# Side-chain edits at a nanobody interface with ribosomal protein bS20

The surface covered by the binder lay in the C-terminal half of small ribosomal subunit protein bS20, from Bacteria candidate phyla. It was a largely helical patch of leucine and methionine side chains, bordered by polar residues and the end of the chain. The binder was a 124-residue nanobody (VHH), numbered here sequentially along its chain. All structures were computed models, and all binding outcomes were predictions drawn from them rather than measurements.

Target sequence: MPNKRAAMKDLRQSKKRQARNIKMQTHVKHSYKDIQTLLRMGKTGEATQALLAFQKTADKAARGKSVHRNKANRMKSRLMKRLAGA

Starting binder sequence: QVQLQQSGGGLVQAGGSLRLSCAASGRISSIVRTGWFRQAPGKEREFVGGIKAKTGKTTYADSVRGRFTISRDDAKATVYLQMNSLKPEDTAVYYCATLVLMTSGGNPYLKQIWGQGTQVTVSS

Modelled complex:
Amino acid sequence: MPNKRAAMKDLRQSKKRQARNIKMQTHVKHSYKDIQTLLRMGKTGEATQALLAFQKTADKAARGKSVHRNKANRMKSRLMKRLAGA
Amino acid sequence: QVQLQQSGGGLVQAGGSLRLSCAASGRISSIVRTGWFRQAPGKEREFVGGIKAKTGKTTYADSVRGRFTISRDDAKATVYLQMNSLKPEDTAVYYCATLVLMTSGGNPYLKQIWGQGTQVTVSS
Repeated sequence: MPNKRAAMKDLRQSKKRQARNIKMQTHVKHSYKDIQTLLRMGKTGEATQALLAFQKTADKAARGKSVHRNKANRMKSRLMKRLAGA
Repeated sequence: QVQLQQSGGGLVQAGGSLRLSCAASGRISSIVRTGWFRQAPGKEREFVGGIKAKTGKTTYADSVRGRFTISRDDAKATVYLQMNSLKPEDTAVYYCATLVLMTSGGNPYLKQIWGQGTQVTVSS
């Protein structure tokens, strides 16, 4: 006899996890865009530091399942290619 | 798995010249960029200039443009910083750093490897 209280707790925890995932996804997306902008502006030194930090952020997001591992790896690889080309 | 050994530096009069060297060993094919940085007493470390490993394209901070030149010798895996028309404000510890493409568990990542630093002192 699973009770209504246990079901409501499960729903509340699920919504809390979703909010954390969206927040992390947004952070990852904004960090990625910022690095693209720095590279476009030719600010290679700043872009390098931001990319080094982004690697940690993307890996953390993948470990926490806010971002799929394959997507996180693809984002890192694309920025690495752009930095190498800049 | 890239190691950097810096050489050069020392004391020089204003208007003089010095050449710094940054020799790389280990997995040098993984180097993407080599850069020069400097840190004066009480100041933050600042970018001086850099060179792309594949193309040889160089970039410079405004404060050194026209006075400093980055070059390389691929056979020795060495990057040079030629510093001309030196000023007392160029006095700092100079670092080379390489941006290296690494692999961990099959996943690529970038790492920045730093040389040990060398003192440059420009007397007036």

In the starting model, the binder's CDR3 loop laid L99 against target T48 and L83, and L110 against target L51 and M80. Binder N107 and Q112 hydrogen-bonded to target N73 and Q49, respectively. V32 and R33 of CDR1 and K52 of CDR2 met the target's C-terminal end. Each trial was made on, and compared with, the parent sequence, meaning the best design up to that point.

## CDR3 along the target helices

Swapping in N107->Y left predicted binding about the same, and the edit was not kept. The binder's asparagine had hydrogen-bonded to target N73, whereas the tyrosine rested against that residue. Binder L99 also exchanged its contact with target L83 for one with L52. In this sequence, ring packing apparently made up for the missing hydrogen bond.

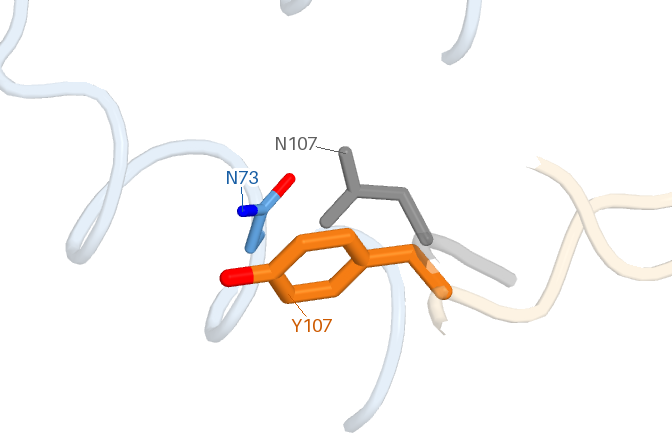
N107->Y beside target N73, with the old side chain in gray, the new one in orange and the target in blue, as in the other close-ups. Each close-up shows one of several predicted models, with close polar atoms joined by dashes; the text follows the consensus of the predictions, so the two can differ.

The L99->R variant was predicted to be a worse binder and was set aside. Leucine had sat against target T48 and L83, but the arginine variant could not be placed reliably on the target. A long, charged side chain was probably ill suited to this mostly nonpolar site.

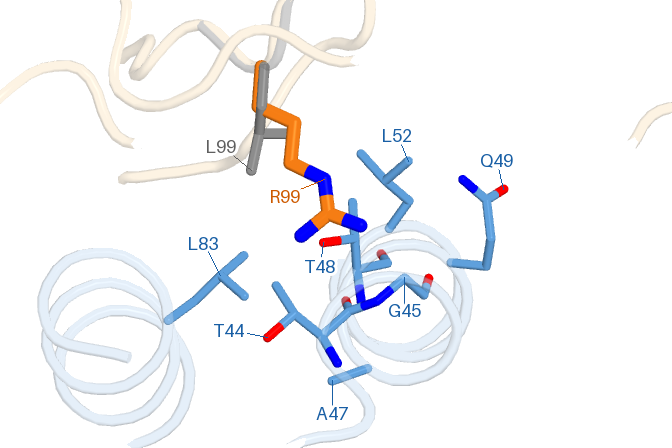
L99->R laid onto the earlier design's pose, near target T48, Q49, L52 and L83.

Once Y109->F was made, the modelled interaction was essentially preserved, and the parent sequence stood. Either ring only grazed target Q55 and M80, although binder L99 gained a contact with target L52. The tyrosine hydroxyl appeared to contribute little.

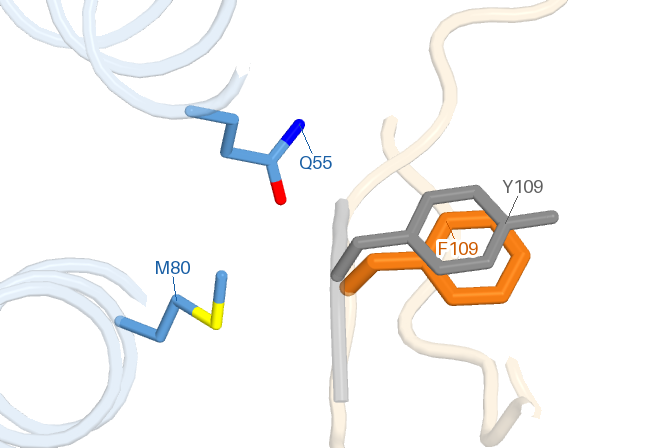
Y109->F with target Q55 and M80.

Following P108->H, the binder was expected to hold the target about as tightly as before, so the edit was not adopted. Proline had brushed target K76 and M80, and histidine brushed only M80. Binder L99 again reached target L52. So peripheral a position evidently had room for a larger, more polar residue.

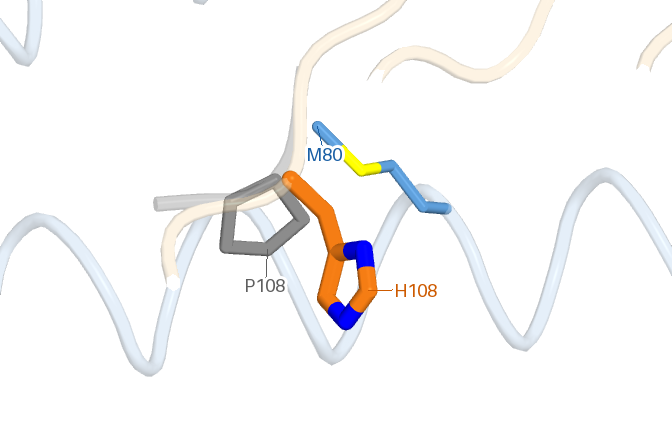
P108->H with target M80.

With N107->D/P108->G/Y109->E in place, predicted binding was worse, and the set was rejected. The original residues had supplied the hydrogen bond to target N73 and light contacts with Q55, K76 and M80. The variant had no dependable bound arrangement. Added negative charge and a more flexible loop were possible causes, but the trial did not separate them.

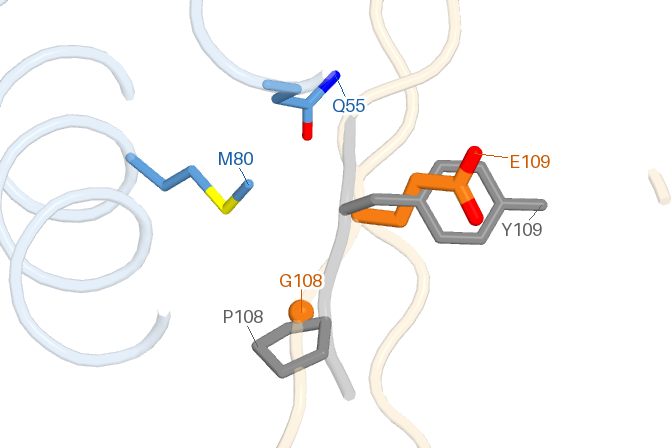
The P108->G/Y109->E edits with target Q55 and M80.

Swapping in L110->Q gave a weaker predicted binder, which was discarded. Leucine had lain against target L51 and M80 while its backbone hydrogen-bonded to Q55. With glutamine, the position of the binder became uncertain. An amide was probably a poor substitute between these hydrophobic side chains, where it would give up water without finding good partners.

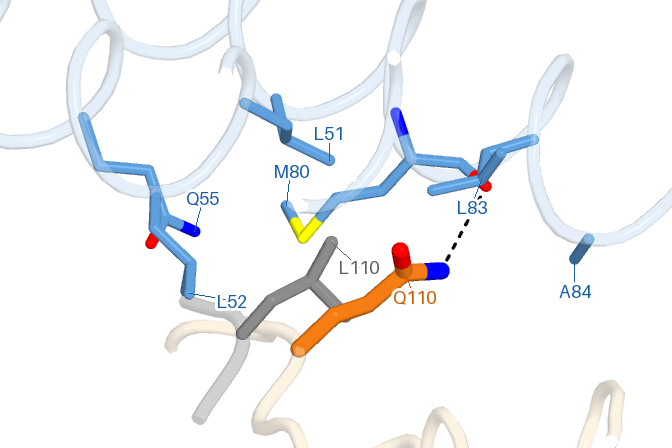
L110->Q among target L51, L52, Q55, M80 and L83.

The Y109->N/L110->Y/Q112->S variant was also computed to bind less well, and it yielded no convincing complex. These edits replaced a peripheral ring, the leucine facing target L51 and M80, and the glutamine that had bonded to target Q49 and leaned on L52. Serine may have been too short to reach Q49, or the new tyrosine hydroxyl may have been awkward to bury. No single edit could be blamed, and none was kept.

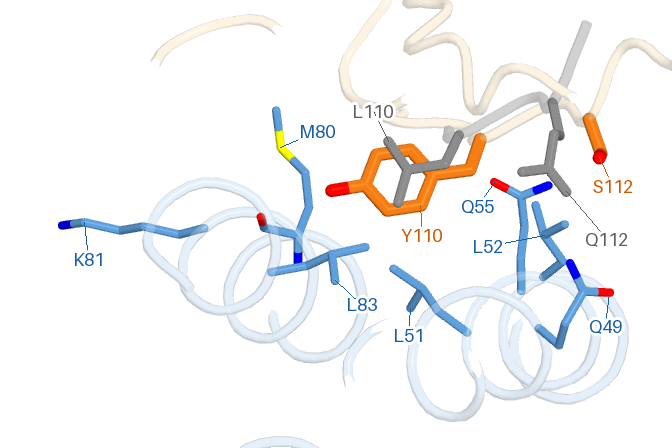
The L110->Y/Q112->S edits near target Q49, L51, L52, Q55 and M80.

Once L110->H was made, the predicted interaction was undermined, and leucine stayed. No reliable placement emerged to replace the leucine's contacts with target L51 and M80. Together with the glutamine result, this suggested that a distinctly polar side chain did not suit the site, even as a flat ring.

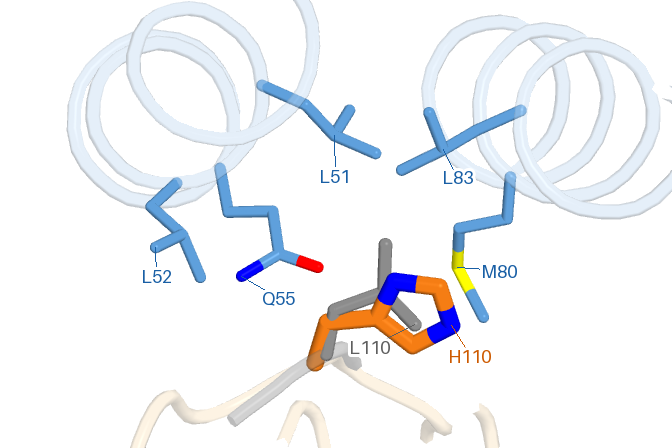
L110->H among target L51, L52, Q55, M80 and L83.

## CDR3 near target N73, K76 and M80

Following L101->F, the binder was predicted to bind more tightly, and this variant became the parent sequence. Leucine had scarcely reached target M80, whereas phenylalanine settled against it. Binder P108 also came to rest on target N73 and K76, with a backbone hydrogen bond to K76. Aromatic rings pair well with methionine, and the extra reach may have helped seat the neighbouring stretch of loop.

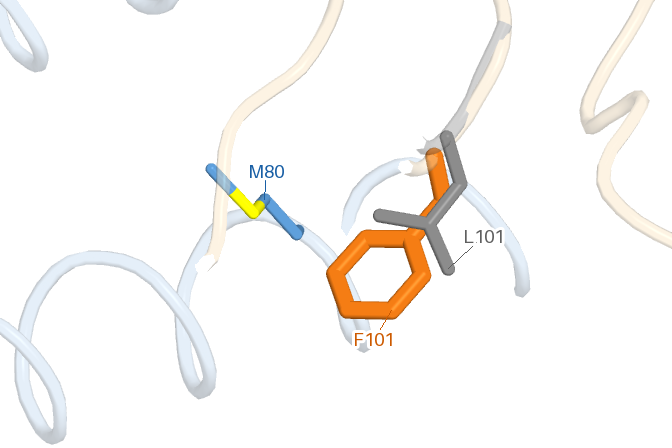
L101->F with target M80.

With L99->T/F101->L/Y109->F in place, the modelled binder was weaker, and the set was dropped. T99 kept target T48 but lost L83, L101 fell back from M80, and F109 remained marginal. Binder R33 gained a hydrogen bond to target T44, but V32 left target A84. Binder P108 moved toward target S77 and M80, giving up N73 and its bond to K76. Since Y109->F had been neutral alone, the smaller side chains at 99 and 101 were the likelier causes.

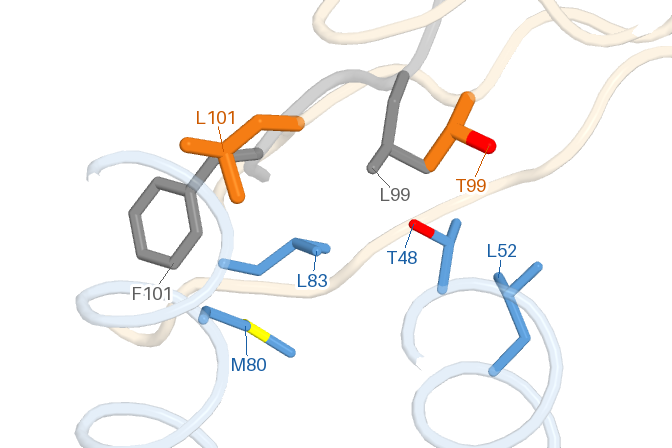
The L99->T/F101->L edits with target T48, L52, M80 and L83.

Swapping in N107->Y, now alongside F101, left a far weaker predicted binder, so asparagine was retained. In this parent sequence N107 only skimmed target R69, N73 and K76. Tyrosine again lay against N73, but binder P108 lost its hold on target N73 and K76, including the backbone hydrogen bond. The bulky ring may have disturbed the loop arrangement that came with F101. An edit that had been neutral in one background was thus costly in another.

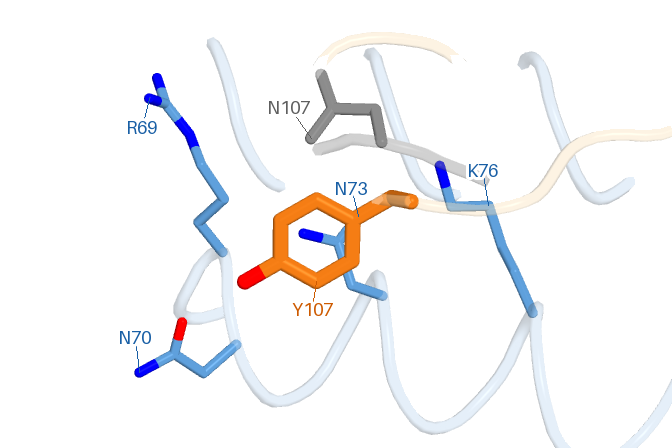
N107->Y near target R69, N70, N73 and K76.

## CDR1, CDR2 and CDR3 around the target's C-terminal end

The K54->R edit in CDR2 was predicted to be neutral and was not carried forward. Neither lysine nor arginine made a lasting contact with the target. Exchanging one positive side chain for another away from the interface had little to act on.

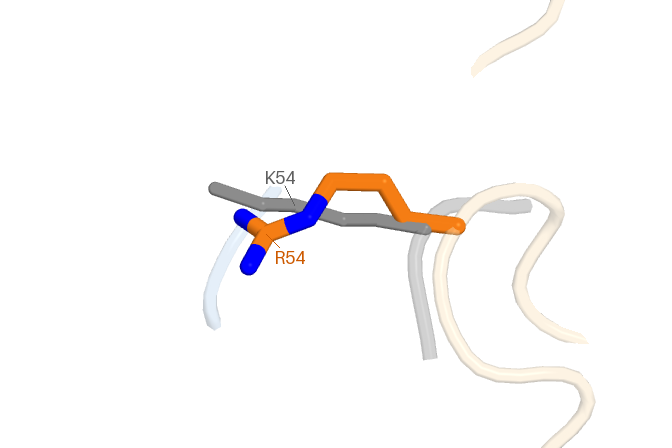
K54->R, with no target residue close enough to be drawn.

Once V32->D/K52->Y/P108->S was made, the computed interaction was severely weakened, and the set was rejected. Binder V32 had rested on target A84, K52 had hydrogen-bonded to the backbone of G85 and A86, and P108 had engaged N73 and K76. The variant could not be positioned with any confidence. Placing a carboxylate against alanine and removing a lysine near the target's terminus were both plausible liabilities, though neither was tested alone.

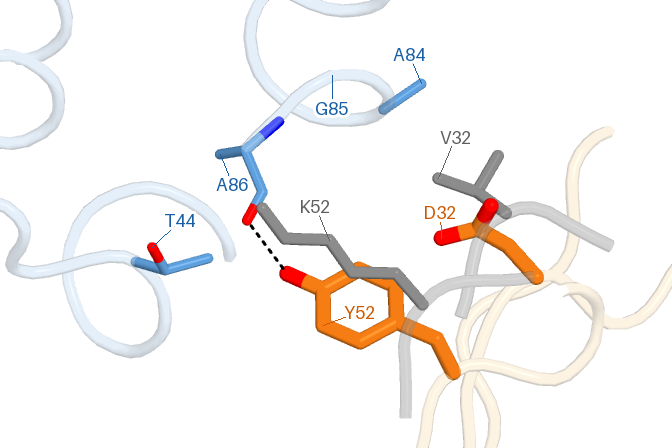
The V32->D/K52->Y edits near target T44, A84, G85 and A86.

Following L110->F, tighter binding was predicted, and the edit entered the parent sequence. Phenylalanine kept the contacts with target L51 and M80 and the backbone bond to Q55, and it extended to L83. The gain came although binder K52 lost its bond to target A86, and P108 lost its contact with N73 and its bond to K76. Unlike glutamine or histidine, a large nonpolar ring seemed to fill this hydrophobic site well.

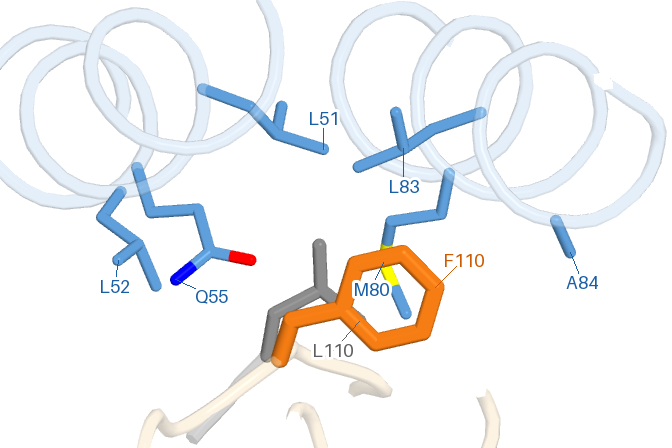
L110->F among target L51, L52, Q55, M80, L83 and A84.

With P108->G in place, expected binding was about the same, and proline was retained. Proline had by now been lying against target M80, which glycine hardly reached. As with histidine earlier, the result suggested that the proline side chain itself was not essential.

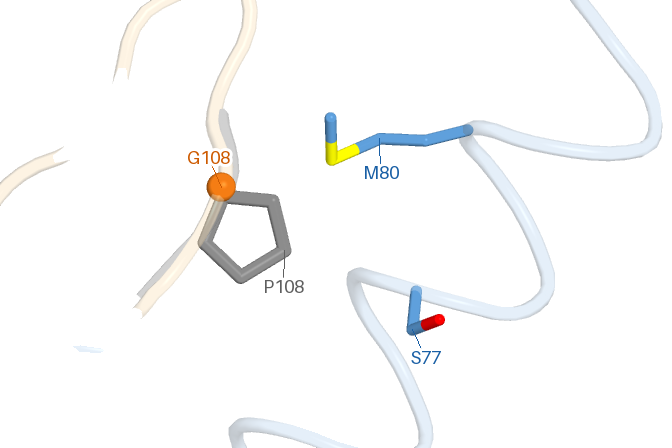
P108->G with target S77 and M80.

Swapping in V32->F made the binder far weaker in the prediction, and valine stayed. Both side chains contacted target A84, and no other contact changed, so the contacts did not explain the loss. The ring may have been too bulky for this part of CDR1.

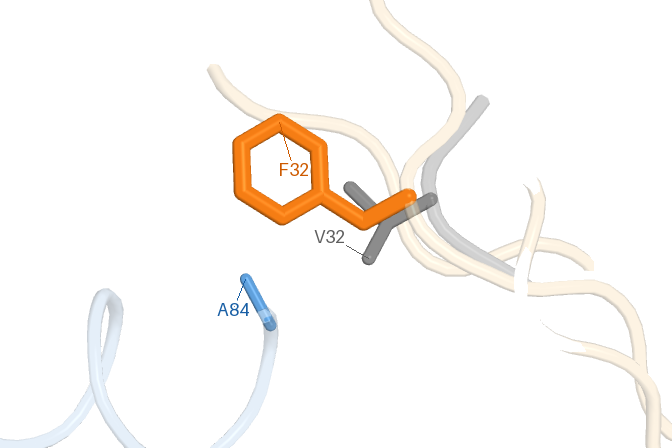
V32->F with target A84.

## The surface between target L51 and M80

The R33->F/Y109->S/F110->W variant was predicted to be a better binder and became the parent sequence. F33 stayed against target T44 but lacked arginine's hydrogen bond to the L83 backbone, and S109 only grazed Q55 and K76. W110 lay against target L51, Q55, K76 and M80, kept its backbone bond to Q55, and added a hydrogen bond to the backbone of L51.

The binder also shifted on the target, bringing V32 onto target M80 and L83 and moving the K52 hydrogen bond from the backbone of G85 to that of L83. Tryptophan offers a broad hydrophobic face with a ring NH, which could suit a nonpolar site with an available carbonyl. The improvement nevertheless belonged to the edits as a group.

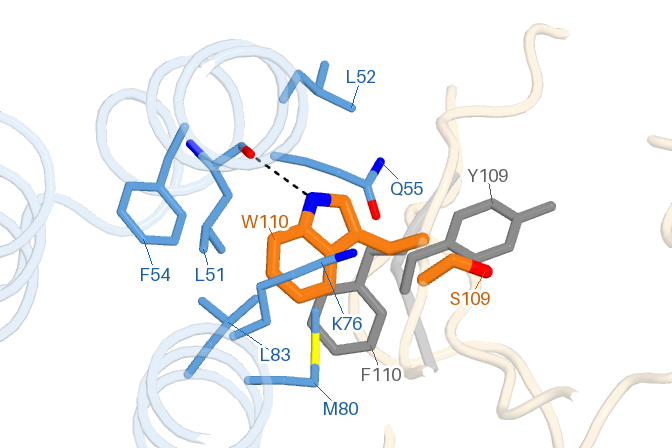
The Y109->S/F110->W edits near target L51, F54, Q55, K76, M80 and L83.

Once K111->Y was made, the modelled interaction weakened, and lysine was kept. Lysine had only brushed target L52, and tyrosine found no steady partner. Binder F33 gained target T48 and L83, and L99 gained L51. However, W110 lost its contact with target K76 and its bond to the L51 backbone, while V32 left M80. The edit probably acted indirectly, by unsettling the adjacent tryptophan.

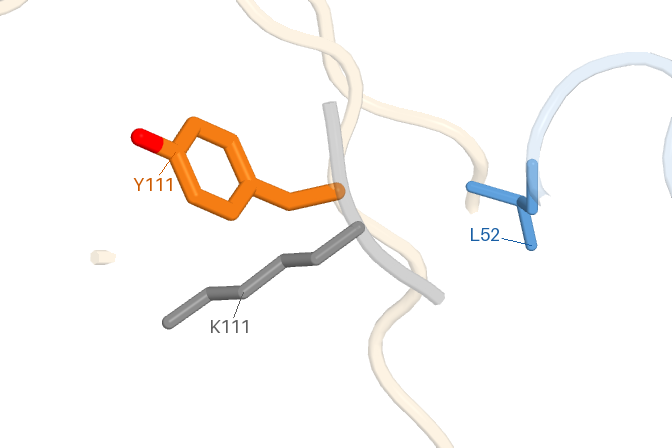
K111->Y with target L52.

Following W110->L, the binder was expected to bind far less tightly, so tryptophan remained. Leucine kept target L51 and M80 and the backbone bond to Q55, but it lost the packing against Q55 and K76 and the bond to the L51 backbone. Binder V32 also withdrew from target M80 and L83. New contacts from binder L99 to target L52, and from P108 to K76, evidently did not compensate. This single edit showed that the predictions strongly preferred tryptophan to leucine in this background, although it did not measure tryptophan against phenylalanine.

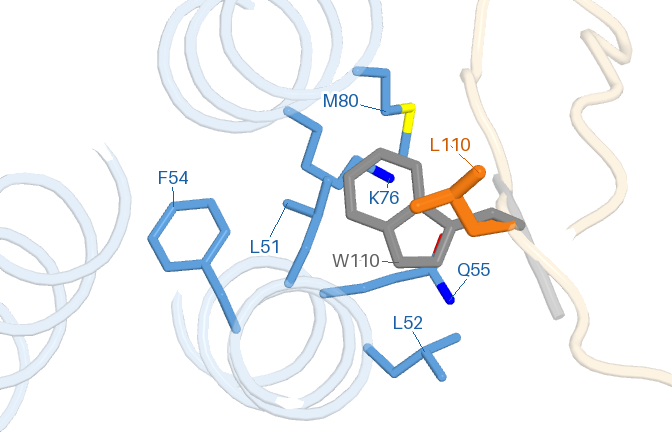
W110->L among target L51, L52, F54, Q55, K76 and M80.

## The interface as a whole

The best design carried R33->F/L101->F/Y109->S/L110->W. It was predicted to bind far better than the starting nanobody, and its interface was modelled with confidence.

Final binder sequence: QVQLQQSGGGLVQAGGSLRLSCAASGRISSIVFTGWFRQAPGKEREFVGGIKAKTGKTTYADSVRGRFTISRDDAKATVYLQMNSLKPEDTAVYYCATLVFMTSGGNPSWKQIWGQGTQVTVSS

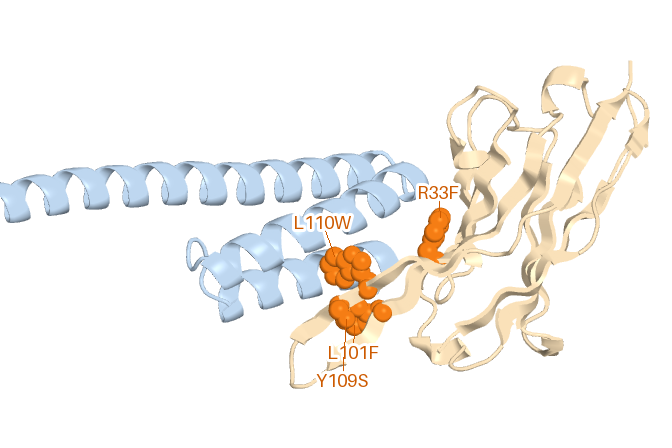
The final complex, with the target in pale blue, the binder in pale orange and the side chains that differ from the start as orange spheres.

The predictions favored close hydrophobic coverage of target L51, M80 and L83. Binder position 110 was central and did best with a large, mostly nonpolar ring, ultimately a tryptophan that also bonded to the L51 backbone. Phenylalanine was preferred to leucine at 101, against M80. The best design kept leucine at 99, against T48 and L83, and a compact valine at 32, against M80, L83 and A84.

Around this core, binder N107 bonded to target N73, Q112 to Q49, K52 to the backbone of L83, and the backbone of P108 to K76. Binder F33 and framework F47 covered target T44 and G45, respectively. The separate value of most of these outer contacts was not established. Binder positions 54, 108 and 109 tolerated the single edits tried there.

The predictions disfavored arginine at binder position 99, and glutamine, histidine or a return to leucine at 110. They also disfavored phenylalanine at 32, tyrosine at 111, and tyrosine at 107 once F101 was present. Aromatic bulk was favored where it extended contact with the hydrophobic patch around target M80, and it was neutral or harmful when added alone at the margins.